# Substitutions in an antibody Fv against a DUF1858 protein

The target was a DUF1858 domain-containing protein from Bacillaceae: MGRGTVDLAKTVLELCEEHEDFKDTMHVIGFEQITKPGMLQSMGRIMTIPKGCRAKGRDLGDVIRQLEEMGYDVVETPKTGGEQR

The starting binder was an antibody Fv: VH: EVQLVQSGAEVKKPGSSVKVSCKASGGTSDFYMDSWVRQAPGQGLEWMGVIVALLGFKNYAQKFQGRVTITADESTSTAYMELSSLRSEDTAVYYCARTVYGESGHIETYWGQGTLVTVSS VL: NFMLTQPHSVSESPGKTVTISCTRSSGSIGSDYVQWYQQRPGSAPTTVIYENNKRPSGVPDRFSGSIDSSSNSASLTISGLKTEDEADYYCQSWDTPSLKDVFGGGTKLTVL

Backbone model:
């Protein structure tokens, strides 16, 4: 039984609402600042894991592997095409 | 350590526009956001707006909505604030301020030196 | 939105302790971190307290910050007051629902 699904299209706030311990997950994958008081409810409403990776110069593929090693199924639901491919 | 250097003082006529630049140097790939804050002579600090360029986010104080435009050029590490339809009440020192969210958990704000904009006929 | 209210001015003698208050008008003072900025005449502001009670590198430990839920306020305390502490002091907090900064009106500290 996995830890659930992480949809990369969702905001960090949404993921923290969907997964009880996701703040700890964010710390493990290197995004501890977003979970500080006030930050999650503000910038966490805008930030996604891919955006955070771009902002910090982190490889998204490495972060996806970390999430999968922690037991998550990682998906990315397309919305308005853009540069998905 | 972040350093913010702003463009020089300007004298403007009512009805015109001003665009102030704020170039950042130092620091690393830390997450940050840039605010613009002004201070009229003898007055306190007045927040104008924020940009989080890497996340594509902007927000403005209601008072300046429609007159202020905040932009950023990530390739040159420079933020810009443009204020249009200037009037004498817009005479102030304009500051940029960068809030950095460091990996050690610090939230620190660095300030530019200020840009005096004088609006007179 | 909420407002942050500071006294217009405070004064105290060298060597003494001063406390500058910052009262939040609605919502809890603990909902959003409070920062304190020092602004000397003719200069840009600098941070003396961040995250309610933390000091940046280089800020003396005689500067301290606190919050108090019962009065819904933050405080900047400066002990061992020095003449170089004479400045304007501003509190600031982020308004999470509206994604905007809120600044207090500022307090002029005079050291006599």
């Amino acid at each position: 039984m996995g830890r659930g699904t992480v949809d990369l299209a969702k905001t960090v706030l949404e993921l923290c609402e969907e997964h009880e311990d996701f703040k700890d997950t964010m710390h493990v994958i290197g995004f501890e600042q977003i979970t500080k008081p006030g930050m999650l409810q503000s910038m966490g409403r805008i930030m996604t894991i891919p955006k955070g990776c771009r902002a910090k110069g982190r490889d998204l593929g490495d972060v996806i592997r970390q999430l999968e090693e922690m037991g998550y199924d990682v998906v990315e639901t397309p919305k308005t095409g853009g540069e998905q491919r | 350590e972040v350093q913010l250097v702003q463009s020089g003082a300007e004298v403007k006529k009512p009805g015109s526009s001003v665009k102030v630049s704020c170039k950042a140097s130092g620091g690393t790939s830390d997450f940050y956001m840039d605010s613009w804050v002004r201070q009229a002579p003898g007055q306190g600090l007045e927040w104008m707006g924020v940009i989080v360029a890497l996340l594509g986010f902007k927000n403005y104080a209601q008072k300046f909505q429609g007159r202020v435009t905040i932009t950023a050029d990530e390739s040159t590490s420079t933020a810009y604030m443009e204020l249009s339809s200037l009037r004498s009440e817009d005479t102030a020192v304009y500051y940029c301020a960068r809030t950095v969210y460091g990996e050690s958990g610090h939230i620190e704000t660095y300030w530019g030196q200020g840009t005096l904009v004088t609006v007179s006929s | 939105n909420f407002m942050l209210t500071q006294p217009h001015s405070v004064s105290e003698s060298p060597g003494k302790t001063v406390t500058i208050s910052c009262t939040r008008s609605s919502g809890s003072i603990g909902s959003d971190y409070v920062q304190w900025y020092q602004q000397r005449p003719g200069s840009a502001p600098t941070t003396v307290i961040y995250e309610n009670n933390k000091r940046p590198s280089g800020v003396p430990d005689r500067f301290s910050g606190s919050i108090d839920s019962s009065s819904n306020s933050a405080s900047l305390t400066i002990s061992g007051l020095k003449t170089e502490d004479e400045a304007d002091y501003y509190c600031q907090s982020w308004d999470t629902p509206s994604l905007k900064d809120v600044f207090g009106g500022g307090t002029k500290l005079t050291v006599l």

All structures and binding effects were computed, not measured. Binder residues carry H: (heavy) or L: (light) and are numbered sequentially along each chain; unprefixed residues belong to the target.

## The site

The site was mostly helical, combining nonpolar Met39, Met43, Ile46, Met47 and Ala55 with polar Gln33, Gln41 and Ser42 and basic Arg45, Lys51, Arg54 and Lys56. At the start, CDR-H1 and CDR-H3 met Met39, CDR-H2 covered Met43, Ile46, Met47 and Ala55, and CDR-L3 lay along Gln41, Ser42 and Arg45.

Each variant was built from, and compared with, the best design so far, called the baseline.

## L:Ser31Tyr

L:Ser31Tyr scored about level with the starting design and was not kept. Neither serine nor the much larger tyrosine held a steady target contact from this CDR-L1 position, so the added ring apparently had nothing to act on.

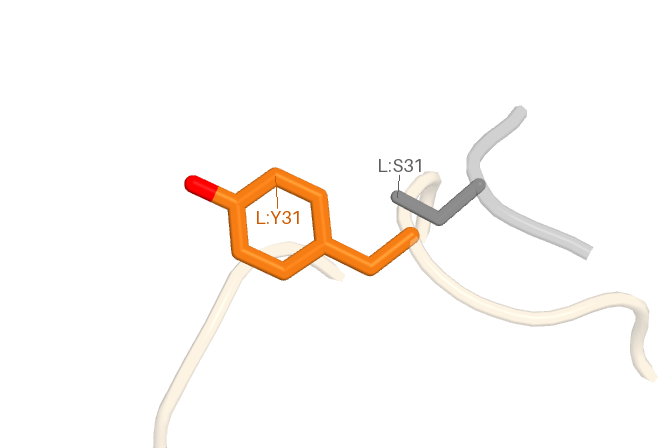
L:Ser31Tyr is shown with the old side chain gray and the new one orange; target residues, blue in other close-ups, are too distant to appear. Each close-up shows one of several predicted models, with close polar atoms joined by dashes; a bond that most other predictions lack is treated as absent in the text.

## H:Leu54Met

H:Leu54Met gave a predicted gain and became the baseline. Both side chains rested against Ala55 from CDR-H2. Elsewhere, H:Tyr101 gained packing against Met43 and L:Thr96 against Arg45, while L:Leu99 lost Ser42. Unbranched methionine is more flexible than leucine and may have let the loops settle more comfortably.

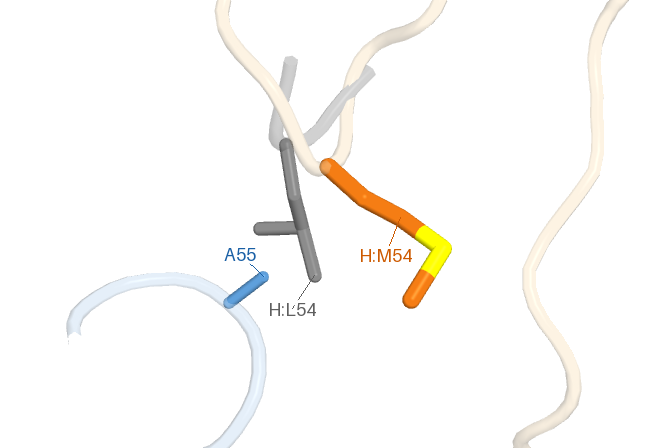
H:Leu54Met is shown beside target Ala55.

## H:Met54Trp/L:Thr96Glu

H:Met54Trp/L:Thr96Glu scored below the baseline and was dropped. The bulky tryptophan lay against Met43 and Met47 instead of Ala55. In CDR-L3, glutamate stayed against Arg45 but lacked threonine's hydrogen bonds with Gln41 and Arg45, and it formed no salt bridge despite its charge. Either change could have caused the loss.

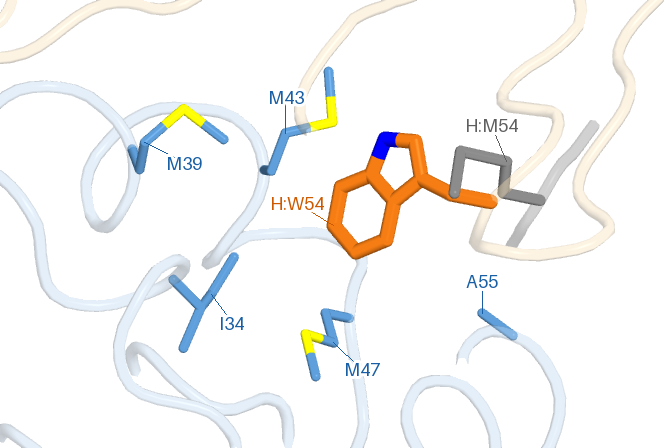
H:Met54Trp is shown with target Ile34, Met39, Met43, Met47 and Ala55.

## H:Tyr32Ile

A large predicted loss followed H:Tyr32Ile, so tyrosine stayed. This CDR-H1 residue had only grazed Met43, yet with isoleucine the complex could not be modelled confidently. So slight a contact does not explain the result; the ring may have supported the shape of the binding loops.

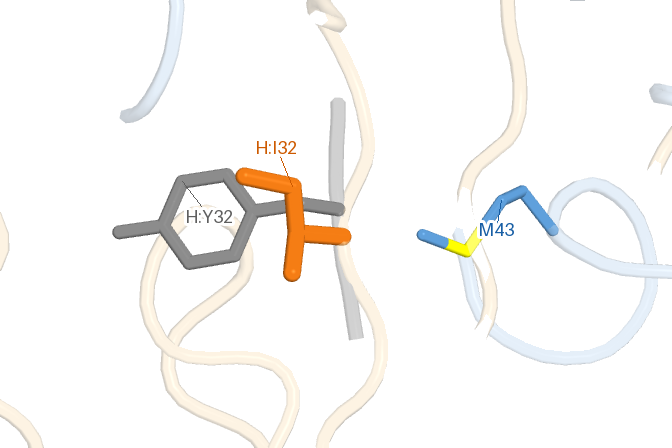
H:Tyr32Ile is shown near target Met43.

## H:Gly102Asp/L:Leu99Asp

H:Gly102Asp/L:Leu99Asp scored far below the baseline and was discarded. H:Gly102 in CDR-H3 had brushed Gln33, and L:Leu99 in CDR-L3 had leaned on Arg45; the variant could not be placed reliably. Replacing glycine restricts the backbone, while replacing leucine with aspartate exchanges nonpolar surface for a charge that is costly to bury. Either might have disrupted the fit.

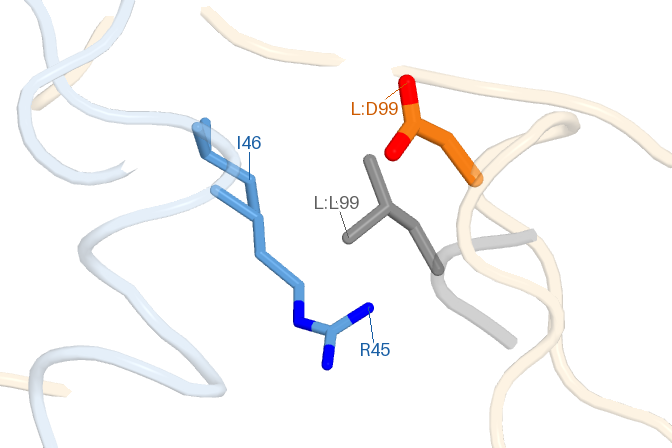
L:Leu99Asp is shown with target Arg45 and Ile46.

## H:Phe57Thr/L:Trp94Phe

H:Phe57Thr/L:Trp94Phe brought a predicted loss, leaving the baseline unchanged. H:Phe57 in CDR-H2 had covered Ile46, and L:Trp94 in CDR-L3 had touched Ser42. Both substitutions shrank an aromatic side chain and plausibly reduced packing, but the variant's position on the target was too uncertain to show this.

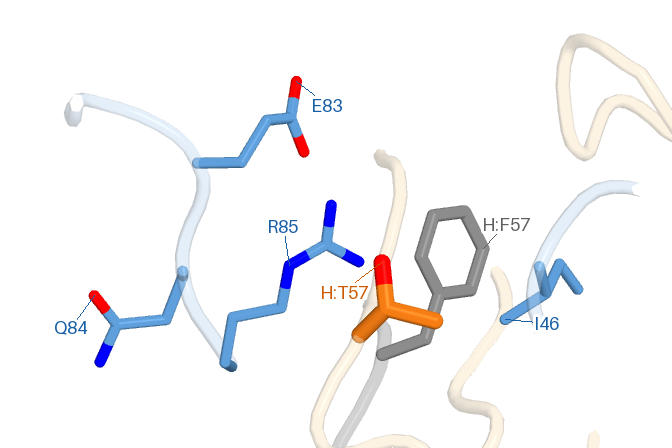
H:Phe57Thr is overlaid on the earlier design's pose, with target Ile46, Glu83, Gln84 and Arg85.

## H:Gly56Asp/L:Leu99Phe

H:Gly56Asp/L:Leu99Phe produced a large predicted gain, and both substitutions entered the baseline. In CDR-H2, where glycine had made no steady contact, aspartate just reached Lys51 and Arg54. L:Phe99 lay against Ser42 and Ile46, whereas leucine had met Arg45. H:Val52 also gained Ile46, and backbone hydrogen bonds appeared between H:Leu55 and Lys51 and between H:Glu103 and Lys36.

An acid near two basic residues and a broad ring against isoleucine both make chemical sense, but their shares of the gain could not be separated.

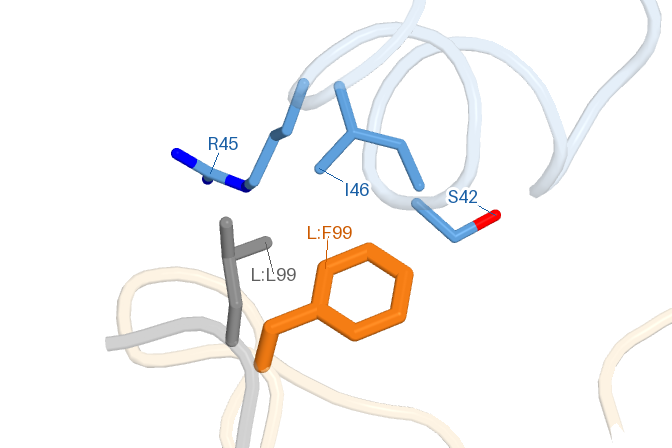
L:Leu99Phe is shown with target Ser42, Arg45 and Ile46.

## H:Lys58Thr/L:Thr96Ser

H:Lys58Thr/L:Thr96Ser left the prediction essentially unchanged and was not adopted. Neither residue at H:58 engaged the target steadily. L:Ser96 added hydrogen bonds to Gln41 and Arg45 but lacked threonine's packing against Arg45, and the backbone bonds to Lys51 and Lys36 disappeared. These changes may have cancelled; exposed hydrogen bonds also compete with water and often add little.

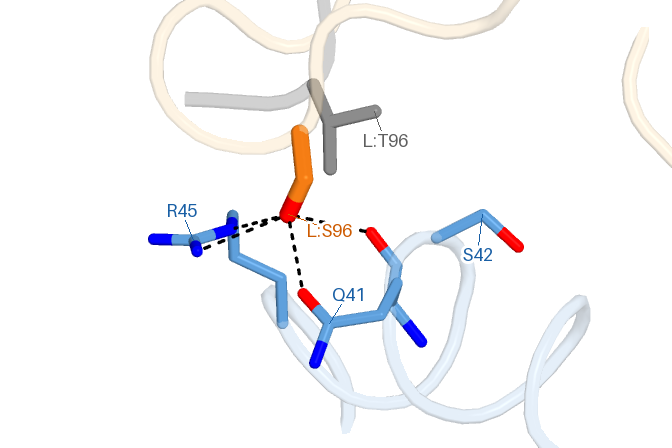
L:Thr96Ser is shown with target Gln41, Ser42 and Arg45.

## H:Phe31His/H:Tyr101Phe

With H:Phe31His/H:Tyr101Phe, the design scored far below the baseline, and neither substitution was kept. From CDR-H1, H:Phe31 had spanned Gln33, Met39, Met43, Met47 and Lys56. Histidine hydrogen-bonded to Gln33 but touched only that residue and Met39. H:Phe101 preserved tyrosine's packing against Met39, Ser42 and Met43, without the backbone hydrogen bond to Gln33.

A smaller, more polar ring at H:31 probably suited the methionines poorly, although H:101 may also have contributed.

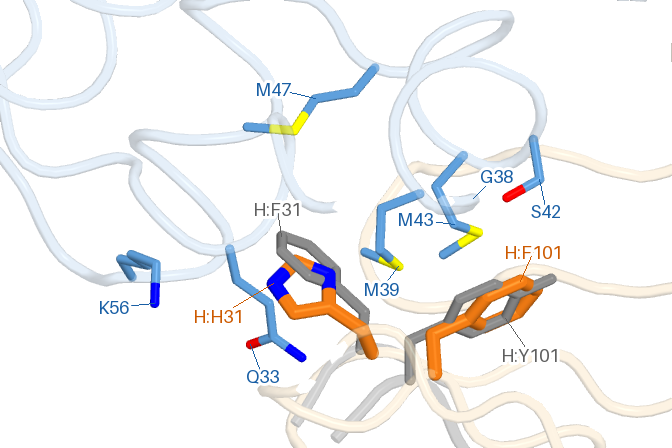
H:Phe31His/H:Tyr101Phe is shown among target residues including Gln33, Met39, Ser42, Met43 and Met47.

## H:Ser29Thr

H:Ser29Thr made no appreciable difference to the prediction, so serine remained. Both residues formed a backbone hydrogen bond with Lys56 from CDR-H1, an interaction that apparently tolerated the extra methyl group.

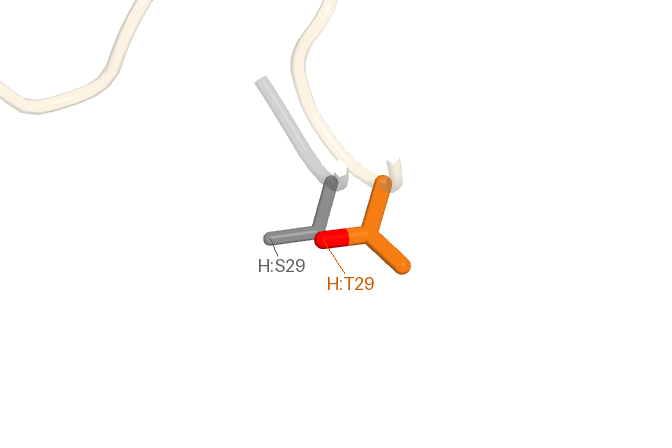
H:Ser29Thr is shown with no target residue near enough to be drawn.

## H:Asn59Glu

H:Asn59Glu scored on a par with the baseline and was set aside. Neither residue made a steady target contact from this part of CDR-H2. Although the site had several basic residues, a negative charge without a partner seemed to offer nothing.

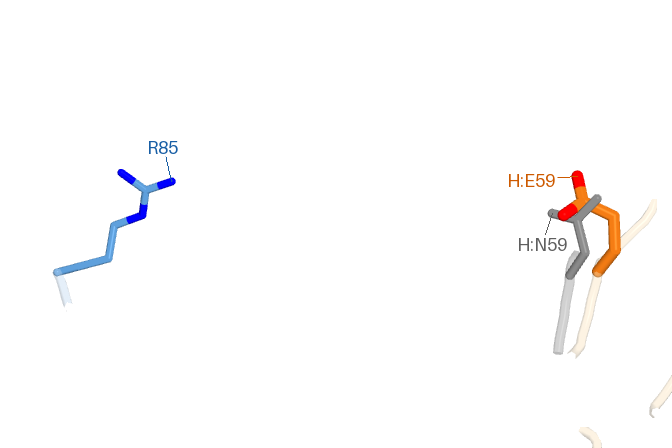
H:Asn59Glu is shown with target Arg85.

## H:Phe31Tyr/H:Phe57Tyr

H:Phe31Tyr/H:Phe57Tyr scored above the baseline and replaced it. H:Tyr31 retained phenylalanine's partners and added Ile34, while H:Tyr57 stayed on Ile46. In CDR-L3, L:Phe99 gained Met43, and L:Thr96 gained Ser42 while losing its Gln41 contact and its backbone bond to Arg45. Each substitution preserved a ring for packing and added a hydroxyl; this variant alone could not tell which mattered.

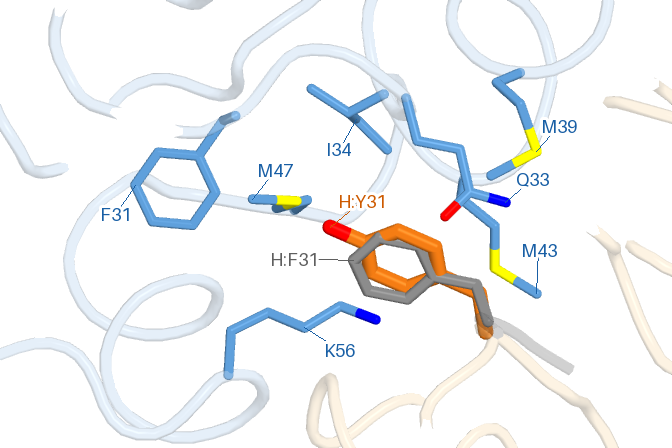
H:Phe31Tyr is shown with target residues including Gln33, Ile34, Met39, Met43, Met47 and Lys56.

## L:Phe99Val

L:Phe99Val caused a large predicted loss, and phenylalanine was retained. The ring had spread across Ser42, Met43 and Ile46, whereas valine only skimmed Ser42 and Ile46. H:Leu55 also lost Met43. Since valine is nonpolar too, this single substitution suggested that the position needed reach and surface area as well as hydrophobicity.

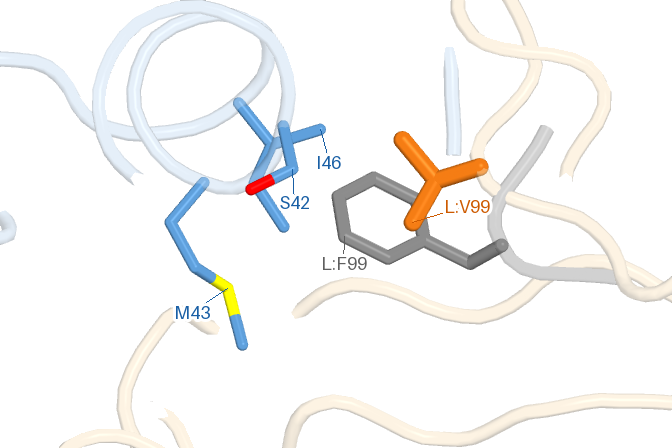
L:Phe99Val is shown with target Ser42, Met43 and Ile46.

## H:Tyr31Asn/H:Tyr57His

H:Tyr31Asn/H:Tyr57His scored far below the baseline and was rejected. Of H:Tyr31's partners, asparagine kept only Met39, while H:His57 still met Ile46. H:Ser29 lost its bond to Lys56, and H:Leu55 let go of Lys51. A small amide was probably a poor cover for the methionine patch, though the more polar ring at H:57 could have added to the loss.

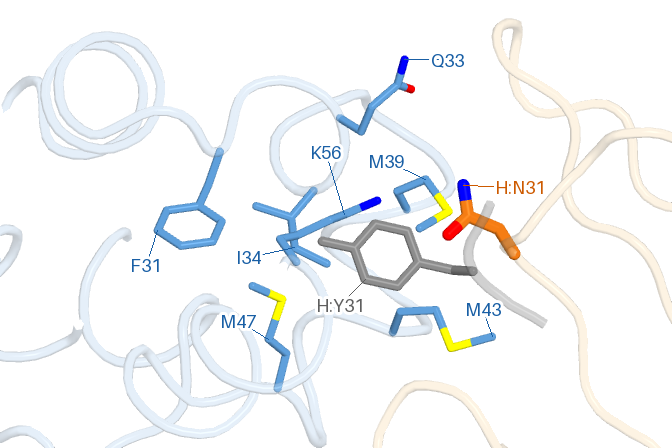
H:Tyr31Asn is shown with target residues including Ile34, Met39, Met43, Met47 and Lys56.

## H:Tyr31Leu/H:Val52Leu

The outcome of H:Tyr31Leu/H:Val52Leu was a large predicted loss, so the baseline stood. H:Leu31 retained only Met43 from tyrosine's broad footprint. In CDR-H2, H:Leu52 kept Met43 but lost Ile46, despite being larger than valine. A new salt bridge between H:Glu103 and Lys56 did not compensate. Both replacements were nonpolar, which pointed to a mismatch of shape at one or both positions.

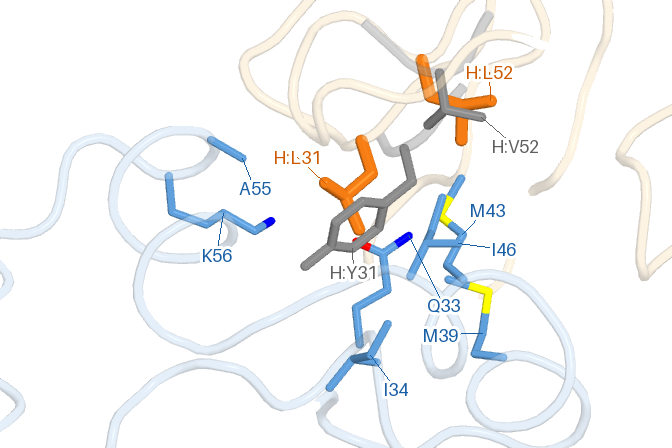
H:Tyr31Leu/H:Val52Leu is shown with target residues including Met39, Met43, Ile46 and Lys56.

## H:Tyr31Phe

H:Tyr31Phe was neutral in the prediction, and tyrosine stayed. Phenylalanine reached all the same residues, including Ile34, so the hydroxyl appeared dispensable. Because this variant retained H:Tyr57, it suggested that the earlier gain from the two tyrosines came mainly from H:Phe57Tyr. The unchanged Ile46 contact at that position did not explain why.

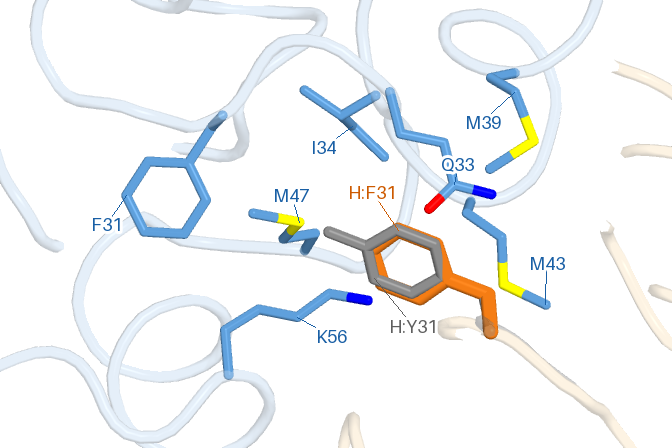
H:Tyr31Phe is shown with target residues including Gln33, Ile34, Met39, Met43 and Met47.

## H:Tyr31Pro/H:Tyr57Ile

H:Tyr31Pro/H:Tyr57Ile led to a large predicted loss and was not carried forward. The rings over the methionine patch and Ile46 were both removed, and no dependable model of the complex emerged. Lost packing was a plausible cause, and proline may also have distorted the CDR-H1 backbone.

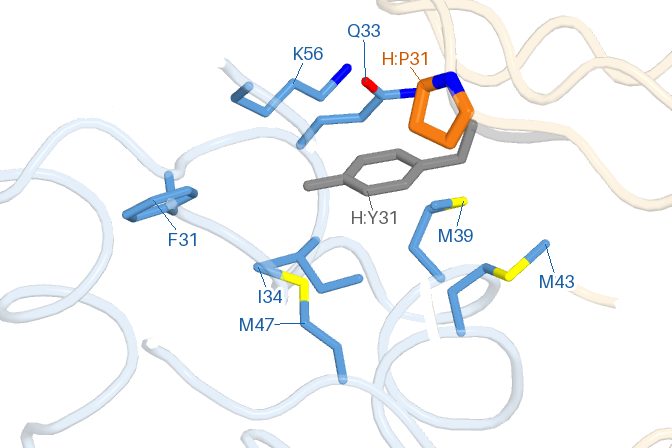
H:Tyr31Pro is overlaid on the earlier design's pose, with target residues including Met39, Met43 and Met47.

## The final design

The best design combined H:Phe31Tyr/H:Leu54Met/H:Gly56Asp/H:Phe57Tyr/L:Leu99Phe: VH: EVQLVQSGAEVKKPGSSVKVSCKASGGTSDYYMDSWVRQAPGQGLEWMGVIVAMLDYKNYAQKFQGRVTITADESTSTAYMELSSLRSEDTAVYYCARTVYGESGHIETYWGQGTLVTVSS VL: NFMLTQPHSVSESPGKTVTISCTRSSGSIGSDYVQWYQQRPGSAPTTVIYENNKRPSGVPDRFSGSIDSSSNSASLTISGLKTEDEADYYCQSWDTPSFKDVFGGGTKLTVL

It scored far above the start, and its interface was predicted with confidence. In this model, H:Asp56 formed a salt bridge with Arg54.

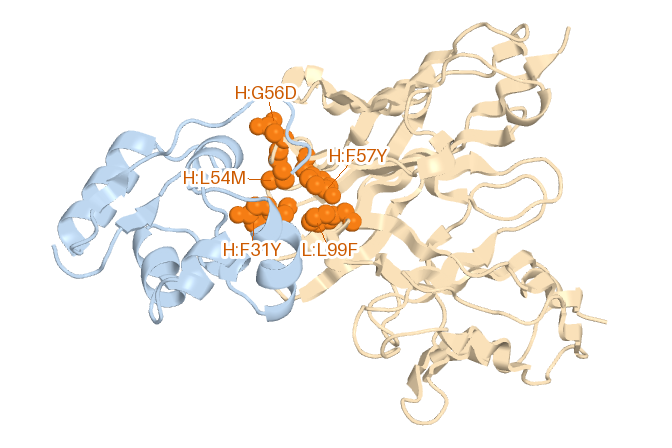
The whole final complex is shown with the target pale blue, the binder pale orange and the side chains that differ from the start as orange spheres.

## What this target wants from a binder

The predictions favored broad aromatic cover of the nonpolar surface formed by Met39, Met43, Ile46 and Met47. Tyrosine and phenylalanine served about equally at H:31, phenylalanine far outperformed valine at L:99, and tyrosine appeared preferable at H:57. H:Val52, H:Leu55 and H:Tyr101 completed the packing, while methionine was favored over leucine at H:54, beside Ala55.

Around this core, the best model placed H:Asp56 against Arg54, although that substitution was never tested alone. Backbone hydrogen bonds tied H:Ser29 to Lys56, H:Leu55 to Lys51, and H:Tyr101 and H:Gly102 to Gln33. Extra hydrogen bonds at L:96, or bulk and charge without a partner, came with no predicted benefit.

The clearest changes to avoid were shrinking L:Phe99 to valine and replacing H:Tyr32 with isoleucine. With less certainty about each individual substitution, the paired variants also argued against small, aliphatic or more polar replacements for the six-membered rings at H:31 and H:57, extra bulk at H:52 or H:54, and acids at H:102, L:96 or L:99.